The target is the ribosomal processing cysteine protease Prp, from Bacillota.

Target sequence: MTKVEFFQDKKSNILGYIIDGHTGYDEYGKDIVCAAVSVLAQTGVISLQRNLKLENLTCVIKDGYIQVELPKKINDDDFKNAQIVLKTVLVGIESIMESYSGYITLKYREV

Starting binder sequence: GFRFNFNFNFDFDDDDDSPEAFAEALQGAARSLMEALANGMSLDELERELREQGYSPEMQRAFRTAYRMAQ

Folding the sequences together gives this model.
Amino acid sequence: MTKVEFFQDKKSNILGYIIDGHTGYDEYGKDIVCAAVSVLAQTGVISLQRNLKLENLTCVIKDGYIQVELPKKINDDDFKNAQIVLKTVLVGIESIMESYSGYITLKYREV
Amino acid sequence: GFRFNFNFNFDFDDDDDSPEAFAEALQGAARSLMEALANGMSLDELERELREQGYSPEMQRAFRTAYRMAQ
């Protein structure tokens, strides 16, 4: 089971996400779905860093775990572009869930 | 065939590089990785394919990490 959590503000802007693929047991097809989610999540981080050149991201990447959060000081244009990237990751995960609904837990947290 | 068709050099200011096109390419790359894993591609073969297709070092690391999660 891959756990996905998106952080949102009161306006439903996405402020970051956590991916945790370590559920502690074997499930049929689990590792393949976790890999797909990992590529999506890491591409989001790379896009924020390289394509938007956002510095001072909160970023933790380790085995089975990815966390990224937007910096608190971010201009309006960068914030708008970051929403495109972060929503792209969310849409990608939702697309995988349509075919693999029992393999991903998707939750939101207002921060 | 099985190909990683993702262009990481997406430009948000270019009319040909729409947000929808970026999302589709990213989803395609994720599904291509799932297909590679289902077909038993080795890590060495994956890394060779990514290098031959011109993927950046950052993207190569991303795919390698994802592969290891699927072991």
């Amino acid at each position: 089971m891959t756990k996905v959590e998106f952080f949102q503000d009161k306006k439903s802007n996405i402020l970051g996400y956590i991916i945790d693929g370590h559920t502690g047991y074997d499930e049929y097809g689990k590792d393949i779905v976790c890999a797909a989610v990992s590529v999506l999540a890491q591409t989001g981080v790379i896009s924020l860093q390289r394509n938007l050149k956002l510095e001072n991201l909160t970023c933790v990447i380790k085995d089975g775990y990815i966390q990224v959060e937007l910096p608190k000081k971010i201009n309006d244009d960068d914030f708008k572009n970051a929403q495109i990237v972060l929503k792209t990751v969310l849409v990608g995960i939702e697309s995988i869930m349509e075919s693999y609904s029992g393999y991903i837990t998707l939750k939101y947290r207002e921060v | 065939g099985f190909r990683f068709n993702f262009n990481f050099n997406f430009d948000f200011d270019d009319d040909d590089d729409s947000p929808e096109a970026f999302a589709e390419a990213l989803q395609g790359a994720a599904r291509s990785l799932m297909e590679a894993l289902a077909n038993g591609m080795s890590l060495d073969e994956l890394e060779r394919e990514l290098r031959e297709q011109g993927y950046s070092p950052e993207m190569q690391r991303a795919f390698r990490t994802a592969y290891r999660m699927a072991q």

All structures and binding outcomes here are computed predictions, so experiments might show something different.

Q: Which better describes the F22L+L37I candidate: a stronger predicted binder than the starting design, or a weaker one?

A: A stronger one, and it becomes the running best. The starting design cannot be placed reliably on Prp. Now L22 and I37, both in the binder's first helix, rest against target T88 and I32 respectively. Aliphatic side chains plausibly suit both spots, though neither replacement can be credited alone.

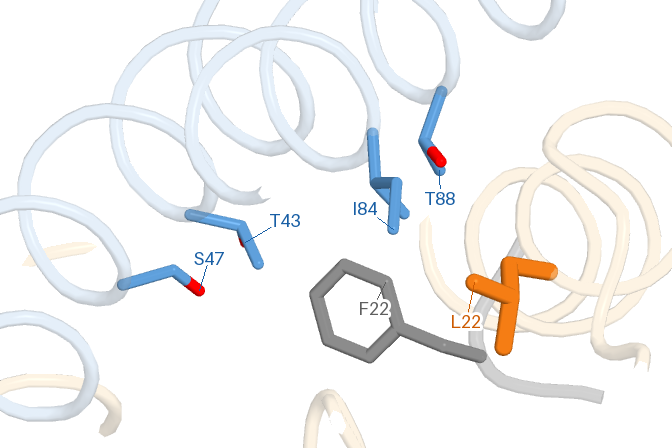
Binder F22L beside target T43, S47, I84 and T88, with the old side chain gray, the new one orange and target residues blue. Dashes in these pictures mark polar contacts in a single prediction; a bond that most other predictions lack is treated as absent in the text.

Q: Does A30Q+A38E affect how the binder is predicted to bind?

A: It seems to: modelled binding improves, and both first-helix replacements carry forward. Binder A30 touches target A36 and L40, whereas the longer glutamine reaches A36 and I96. E38 meets target I32, where alanine has no lasting contact. Elsewhere, binder T65 gains a hydrogen bond to target Q42, and in the binder's loop F8 gains packing as F10 loses some. Extra reach may help, but the cause is not isolated.

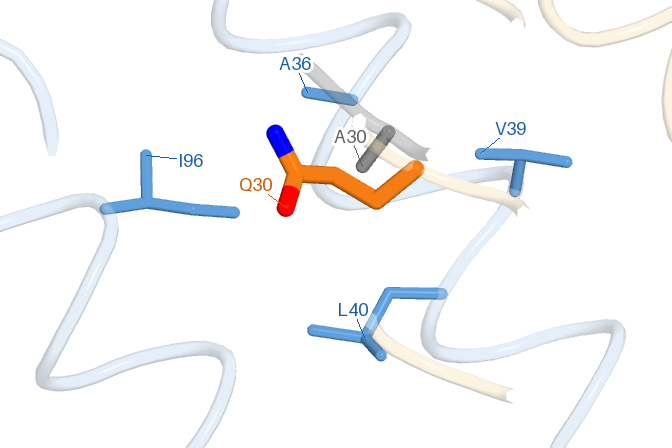
Binder A30Q with target A36, V39, L40 and I96.

Q: Does L26W+A70I sacrifice predicted binding strength?

A: Yes, a great deal, and no dependable bound arrangement remains. In the running best, first-helix L26 nestles among target L40, T43, T88 and V89, while third-helix A70 only grazes the region around target D31. Tryptophan may overfill the first site, although isoleucine could also crowd the second.

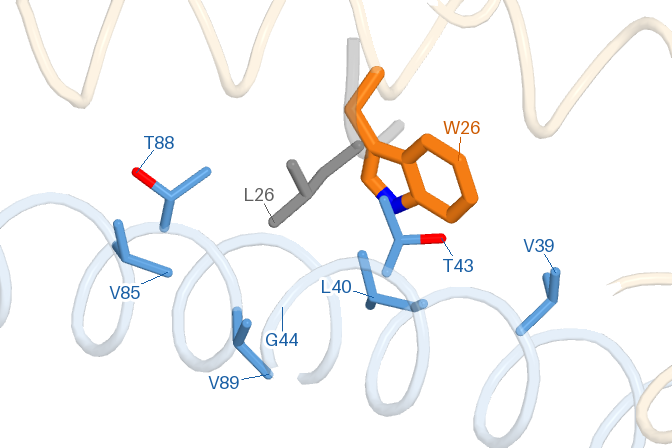
Binder L26W, overlaid on the earlier pose, with target V39, L40, T43, G44, V85, T88 and V89.

Q: Is the M34L candidate expected to bind more strongly than the running best, or more weakly?

A: Far more weakly, and its placement becomes uncertain. Binder M34, in the first helix, lies against target I32, A36 and Y100. Leucine is also hydrophobic, so this lone replacement suggests that the patch needs methionine's length and unbranched flexibility.

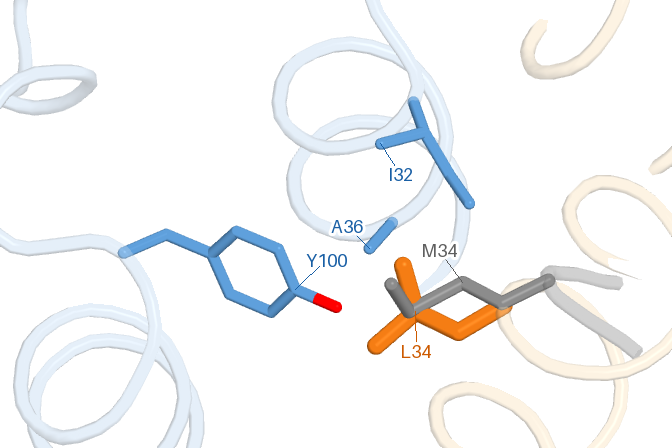
Binder M34L with target I32, A36 and Y100.

Q: Does L26H+M69V make a difference to modelled binding?

A: It seems to: predicted binding weakens sharply, leaving no trustworthy pose. Histidine brings a polar ring to the largely nonpolar site of binder L26. Valine shortens third-helix M69, which reaches target C34, S38 and G64. Either could be responsible.

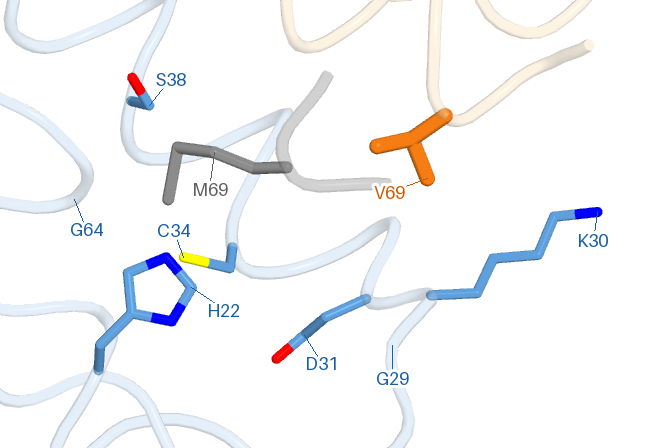
Binder M69V, overlaid on the earlier pose, with target H22, G29, K30, D31, C34, S38 and G64.

Q: Does L22R+M34V cost the binder any computed strength?

A: Yes, the cost is large, and the candidate no longer docks convincingly. Binder L22 sits on target I84, V85 and T88, a patch probably ill suited to a charge. Valine may also be too short to span target I32, A36 and Y100 as binder M34 does.

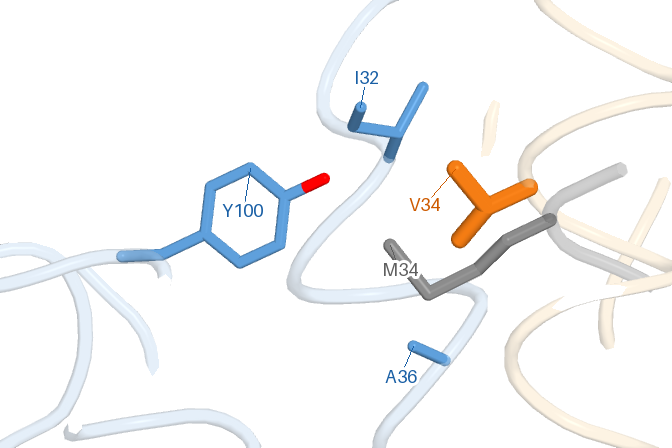
Binder M34V with target I32, A36 and Y100.

Q: Which better describes F8D+E38W: stronger predicted binding than the running best, or weaker?

A: Much weaker, with no reliable placement. The binder's loop residue F8 covers target T43, I46 and S47, which a small, charged aspartate would struggle to do. Tryptophan also adds bulk where binder E38 meets target I32, so the cause is ambiguous.

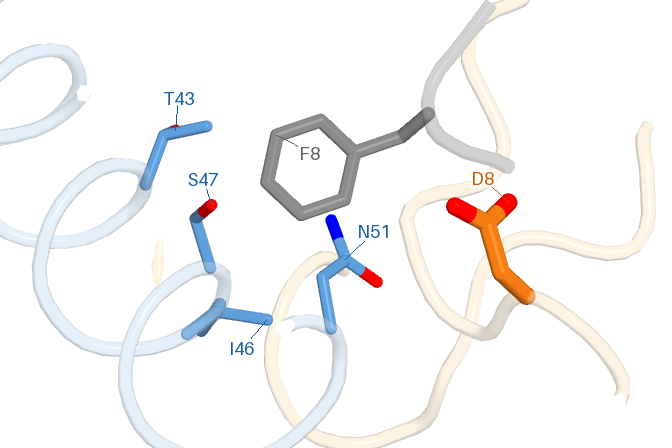
Binder F8D, overlaid on the earlier pose, with target T43, I46, S47 and N51.

Q: Does F8D+F12M alter how well the binder is expected to hold Prp?

A: It seems to: predicted binding weakens greatly. Binder D8 keeps none of phenylalanine's contacts. In the same loop, F12 touches target N51, L52, N81 and V85, but methionine retains only N51. New packing by binder P19 and M59 apparently cannot offset removing both aromatic rings.

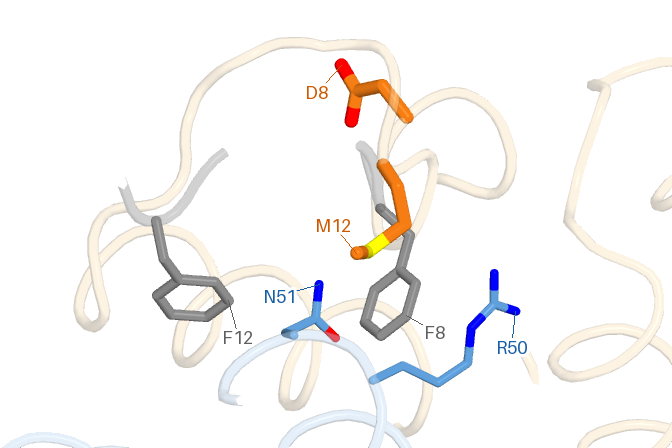
Binder F8D+F12M with target R50 and N51, the old binder overlaid on the new pose.

Q: Does L26M sacrifice modelled binding strength?

A: No, predicted strength improves, and L26M joins the running best. Methionine keeps target L40, T43 and T88, and trades V89 for G44 and V85. Its flexible chain may fit better between these helical residues. Other contacts shift too: binder P19, L22 and M59 gain packing, while F8 and F10 lose some.

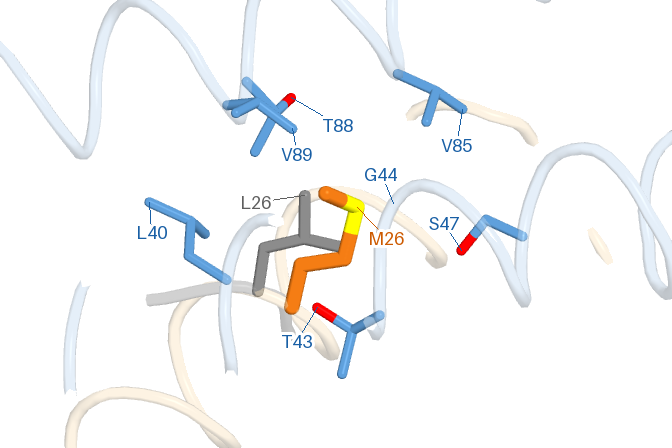
Binder L26M with target L40, T43, G44, S47, V85, T88 and V89.

Q: Is M34L+A66Y a stronger or a weaker predicted binder than the running best?

A: A far weaker one, without a credible pose. M34L, facing target I32 and A36, is already unfavorable alone. Third-helix A66 fits against target A35, S38 and V39, where tyrosine probably lacks room, but its share of the loss is unknown.

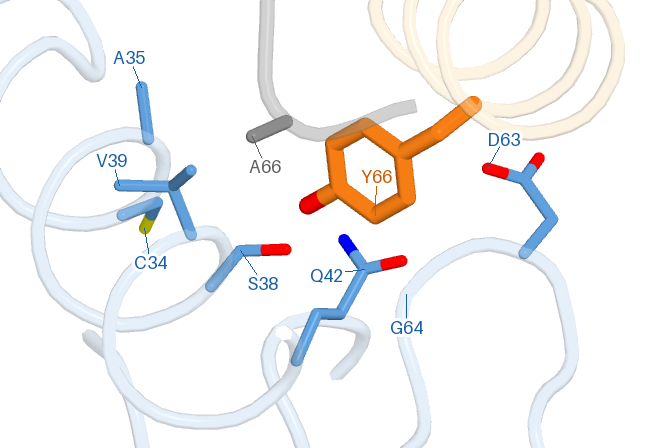
Binder A66Y, overlaid on the earlier pose, with target C34, A35, S38, V39, Q42, D63 and G64.

Q: Does M26I+L33Y affect computed binding?

A: It seems to: predicted binding drops steeply, and the pose is unresolved. Isoleucine branches next to the backbone and may not follow binder M26 in among target L40, T43 and V85. Tyrosine puts a larger, more polar group where first-helix L33 meets target A35 and V39. Either could spoil the fit.

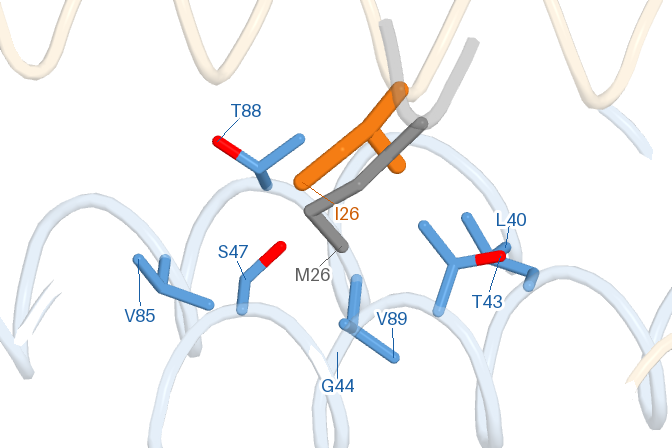
Binder M26I with target L40, T43, G44, S47, V85, T88 and V89.

Q: Does A66V+Q71M give up any predicted strength?

A: Yes, a lot, along with any clear placement. The binder's last residue, Q71, only brushes target D31, whereas A66 sits against target A35, S38 and V39. Crowding by valine therefore seems the likelier explanation, though it is not tested separately.

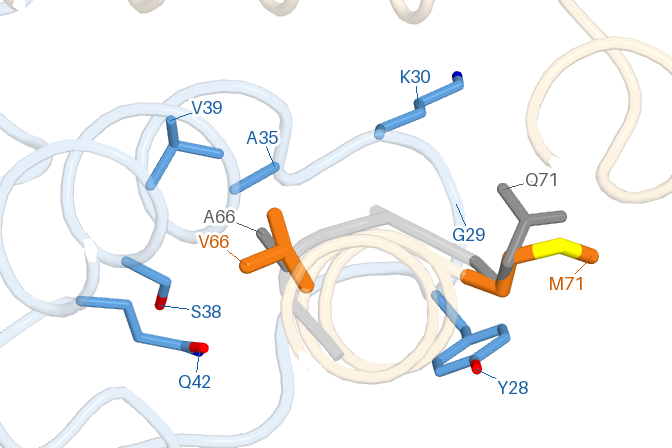
Binder A66V+Q71M with target Y28, G29, K30, A35, S38, V39 and Q42.

Q: Which better describes the E58F+A62E candidate: a stronger modelled binder than the running best, or a weaker one?

A: A much weaker one, whose position on Prp is uncertain. In the binder's third helix, E58 forms a salt bridge with target R50 that phenylalanine cannot make. Binder A62 lies close enough to target Q42 for a backbone hydrogen bond, so glutamate may be too bulky there.

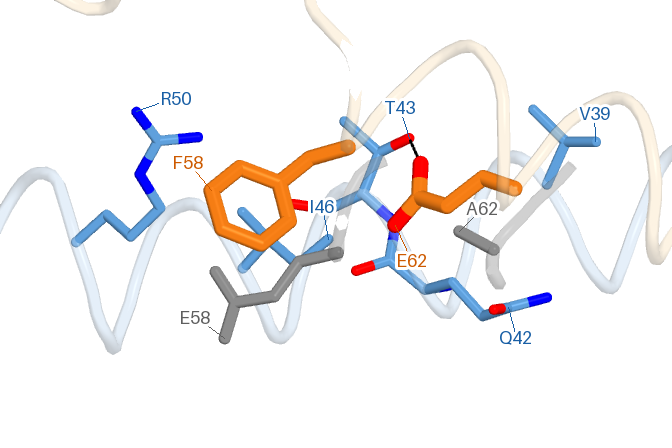
Binder E58F+A62E with target V39, Q42, T43, I46 and R50.

Q: Does M69S change how strongly the binder is predicted to bind?

A: It doesn't appear to, and the running best keeps methionine. Binder M69 rests on target C34, S38 and G64, while serine merely skims D31, C34, A35 and S38. The packing at this position seems dispensable.

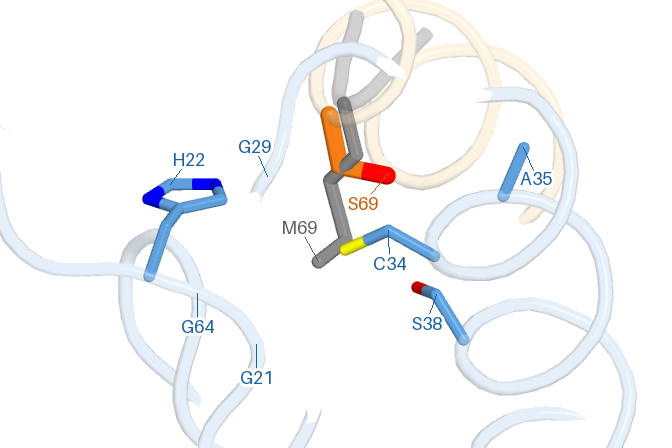
Binder M69S with target G21, H22, G29, C34, A35, S38 and G64.

Q: Does L22V+A70E sacrifice expected binding strength?

A: Yes, heavily, and no convincing complex emerges. Binder L22 now contacts target S47, N51 and L52, which the shorter valine may not reach. Glutamate in place of binder A70 could be repelled by nearby target D31. The two effects cannot be separated.

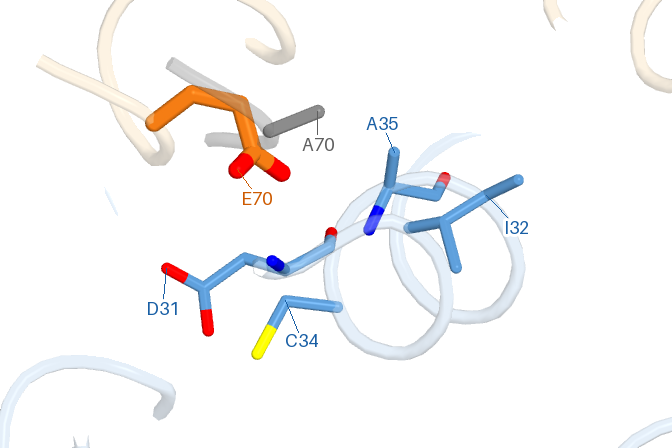
Binder A70E, overlaid on the earlier pose, with target D31, I32, C34 and A35.

Q: Is I37Q+S56D predicted to bind more tightly than the running best, or more loosely?

A: Far more loosely, with no dependable pose. Glutamine puts a polar amide where binder I37 makes a hydrophobic contact with target I32. The binder's loop residue S56 has no persistent target partner, so contacts cannot explain any part S56D plays.

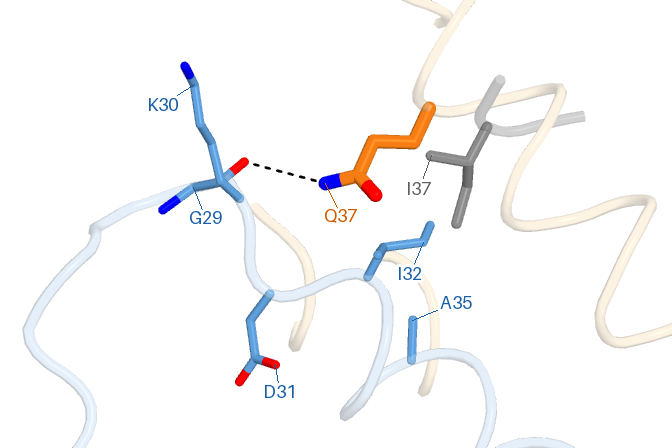
Binder I37Q with target G29, K30, D31, I32 and A35.

Q: Does F12W+L22H have an effect on modelled binding?

A: It seems to: predicted binding weakens. Binder F12 leans on target R50 and N51, but tryptophan makes only glancing contact with S47 and N51. Binder H22 adds hydrogen bonds to target S47 and N51 while losing leucine's contact with L52. The new bonds apparently do not repay the lost packing.

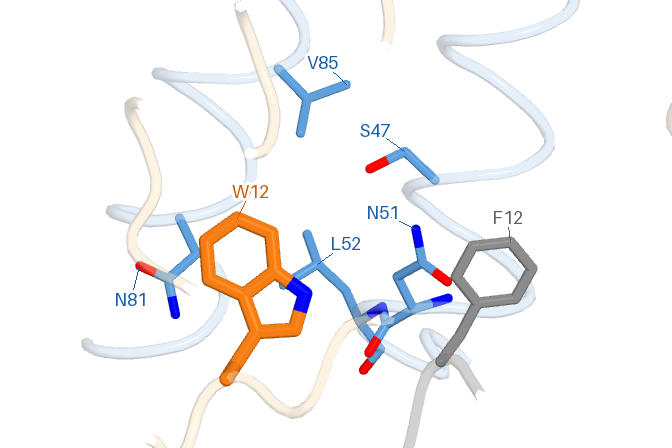
Binder F12W with target S47, N51, L52, N81 and V85, the old binder overlaid on the new pose.

Q: Does E20R+M69L cost any predicted binding strength?

A: No, computed strength improves, and both replacements are kept. First-helix E20 hardly reaches target I84, and arginine finds no stable partner. Binder L69 retains target C34 and G64 but loses S38, while target N81 passes from binder P19 to F12. These contacts do not clearly explain the gain.

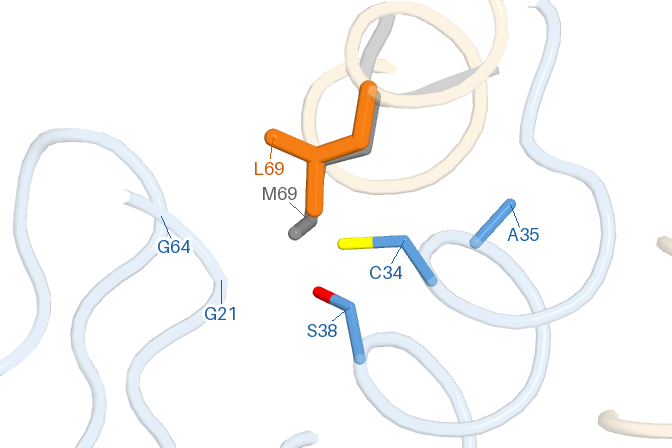
Binder M69L with target G21, C34, A35, S38 and G64.

The best design overall carries E20R+F22L+L26M+A30Q+L37I+A38E+M69L. It has a confidently modelled interface and is predicted to bind far better than the start.

Final binder sequence: GFRFNFNFNFDFDDDDDSPRALAEAMQGAQRSLMEAIENGMSLDELERELREQGYSPEMQRAFRTAYRLAQ

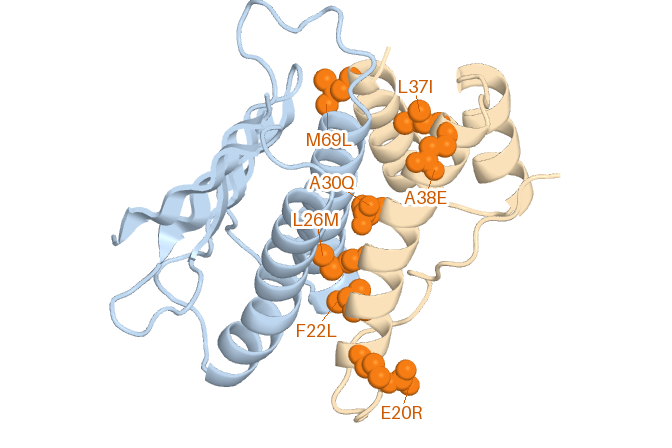
The final complex, with the target pale blue, the binder pale orange and side chains that differ from the start as orange spheres.

The predictions favor a binder that meets Prp with two helices and an aromatic loop. On the first helix, they favor leucine at 22, flexible methionine at 26 against target T43, V85 and T88, and methionine at 34 against target I32, A36 and Y100. The two methionines have the clearest support, from single replacements. Binder Q30, L33, I37 and E38 complete this face, the last two resting on target I32.

The remaining preferences are inferred mostly from paired replacements. The third helix appears to need small residues at 62 and 66 and an acidic residue at 58 opposite target R50, with binder T65 hydrogen bonding to target Q42. Position 69 is more forgiving. In the loop, phenylalanines at 8 and 12 supply packing, the backbone hydrogen bonds to target N51, and binder D11 pairs with target K53.

The predictions argue against shortening and branching binder M34 and, less certainly, against rings at 26, extra bulk at 62, 66 or 70, and polar or charged replacements at 8, 22 or 37.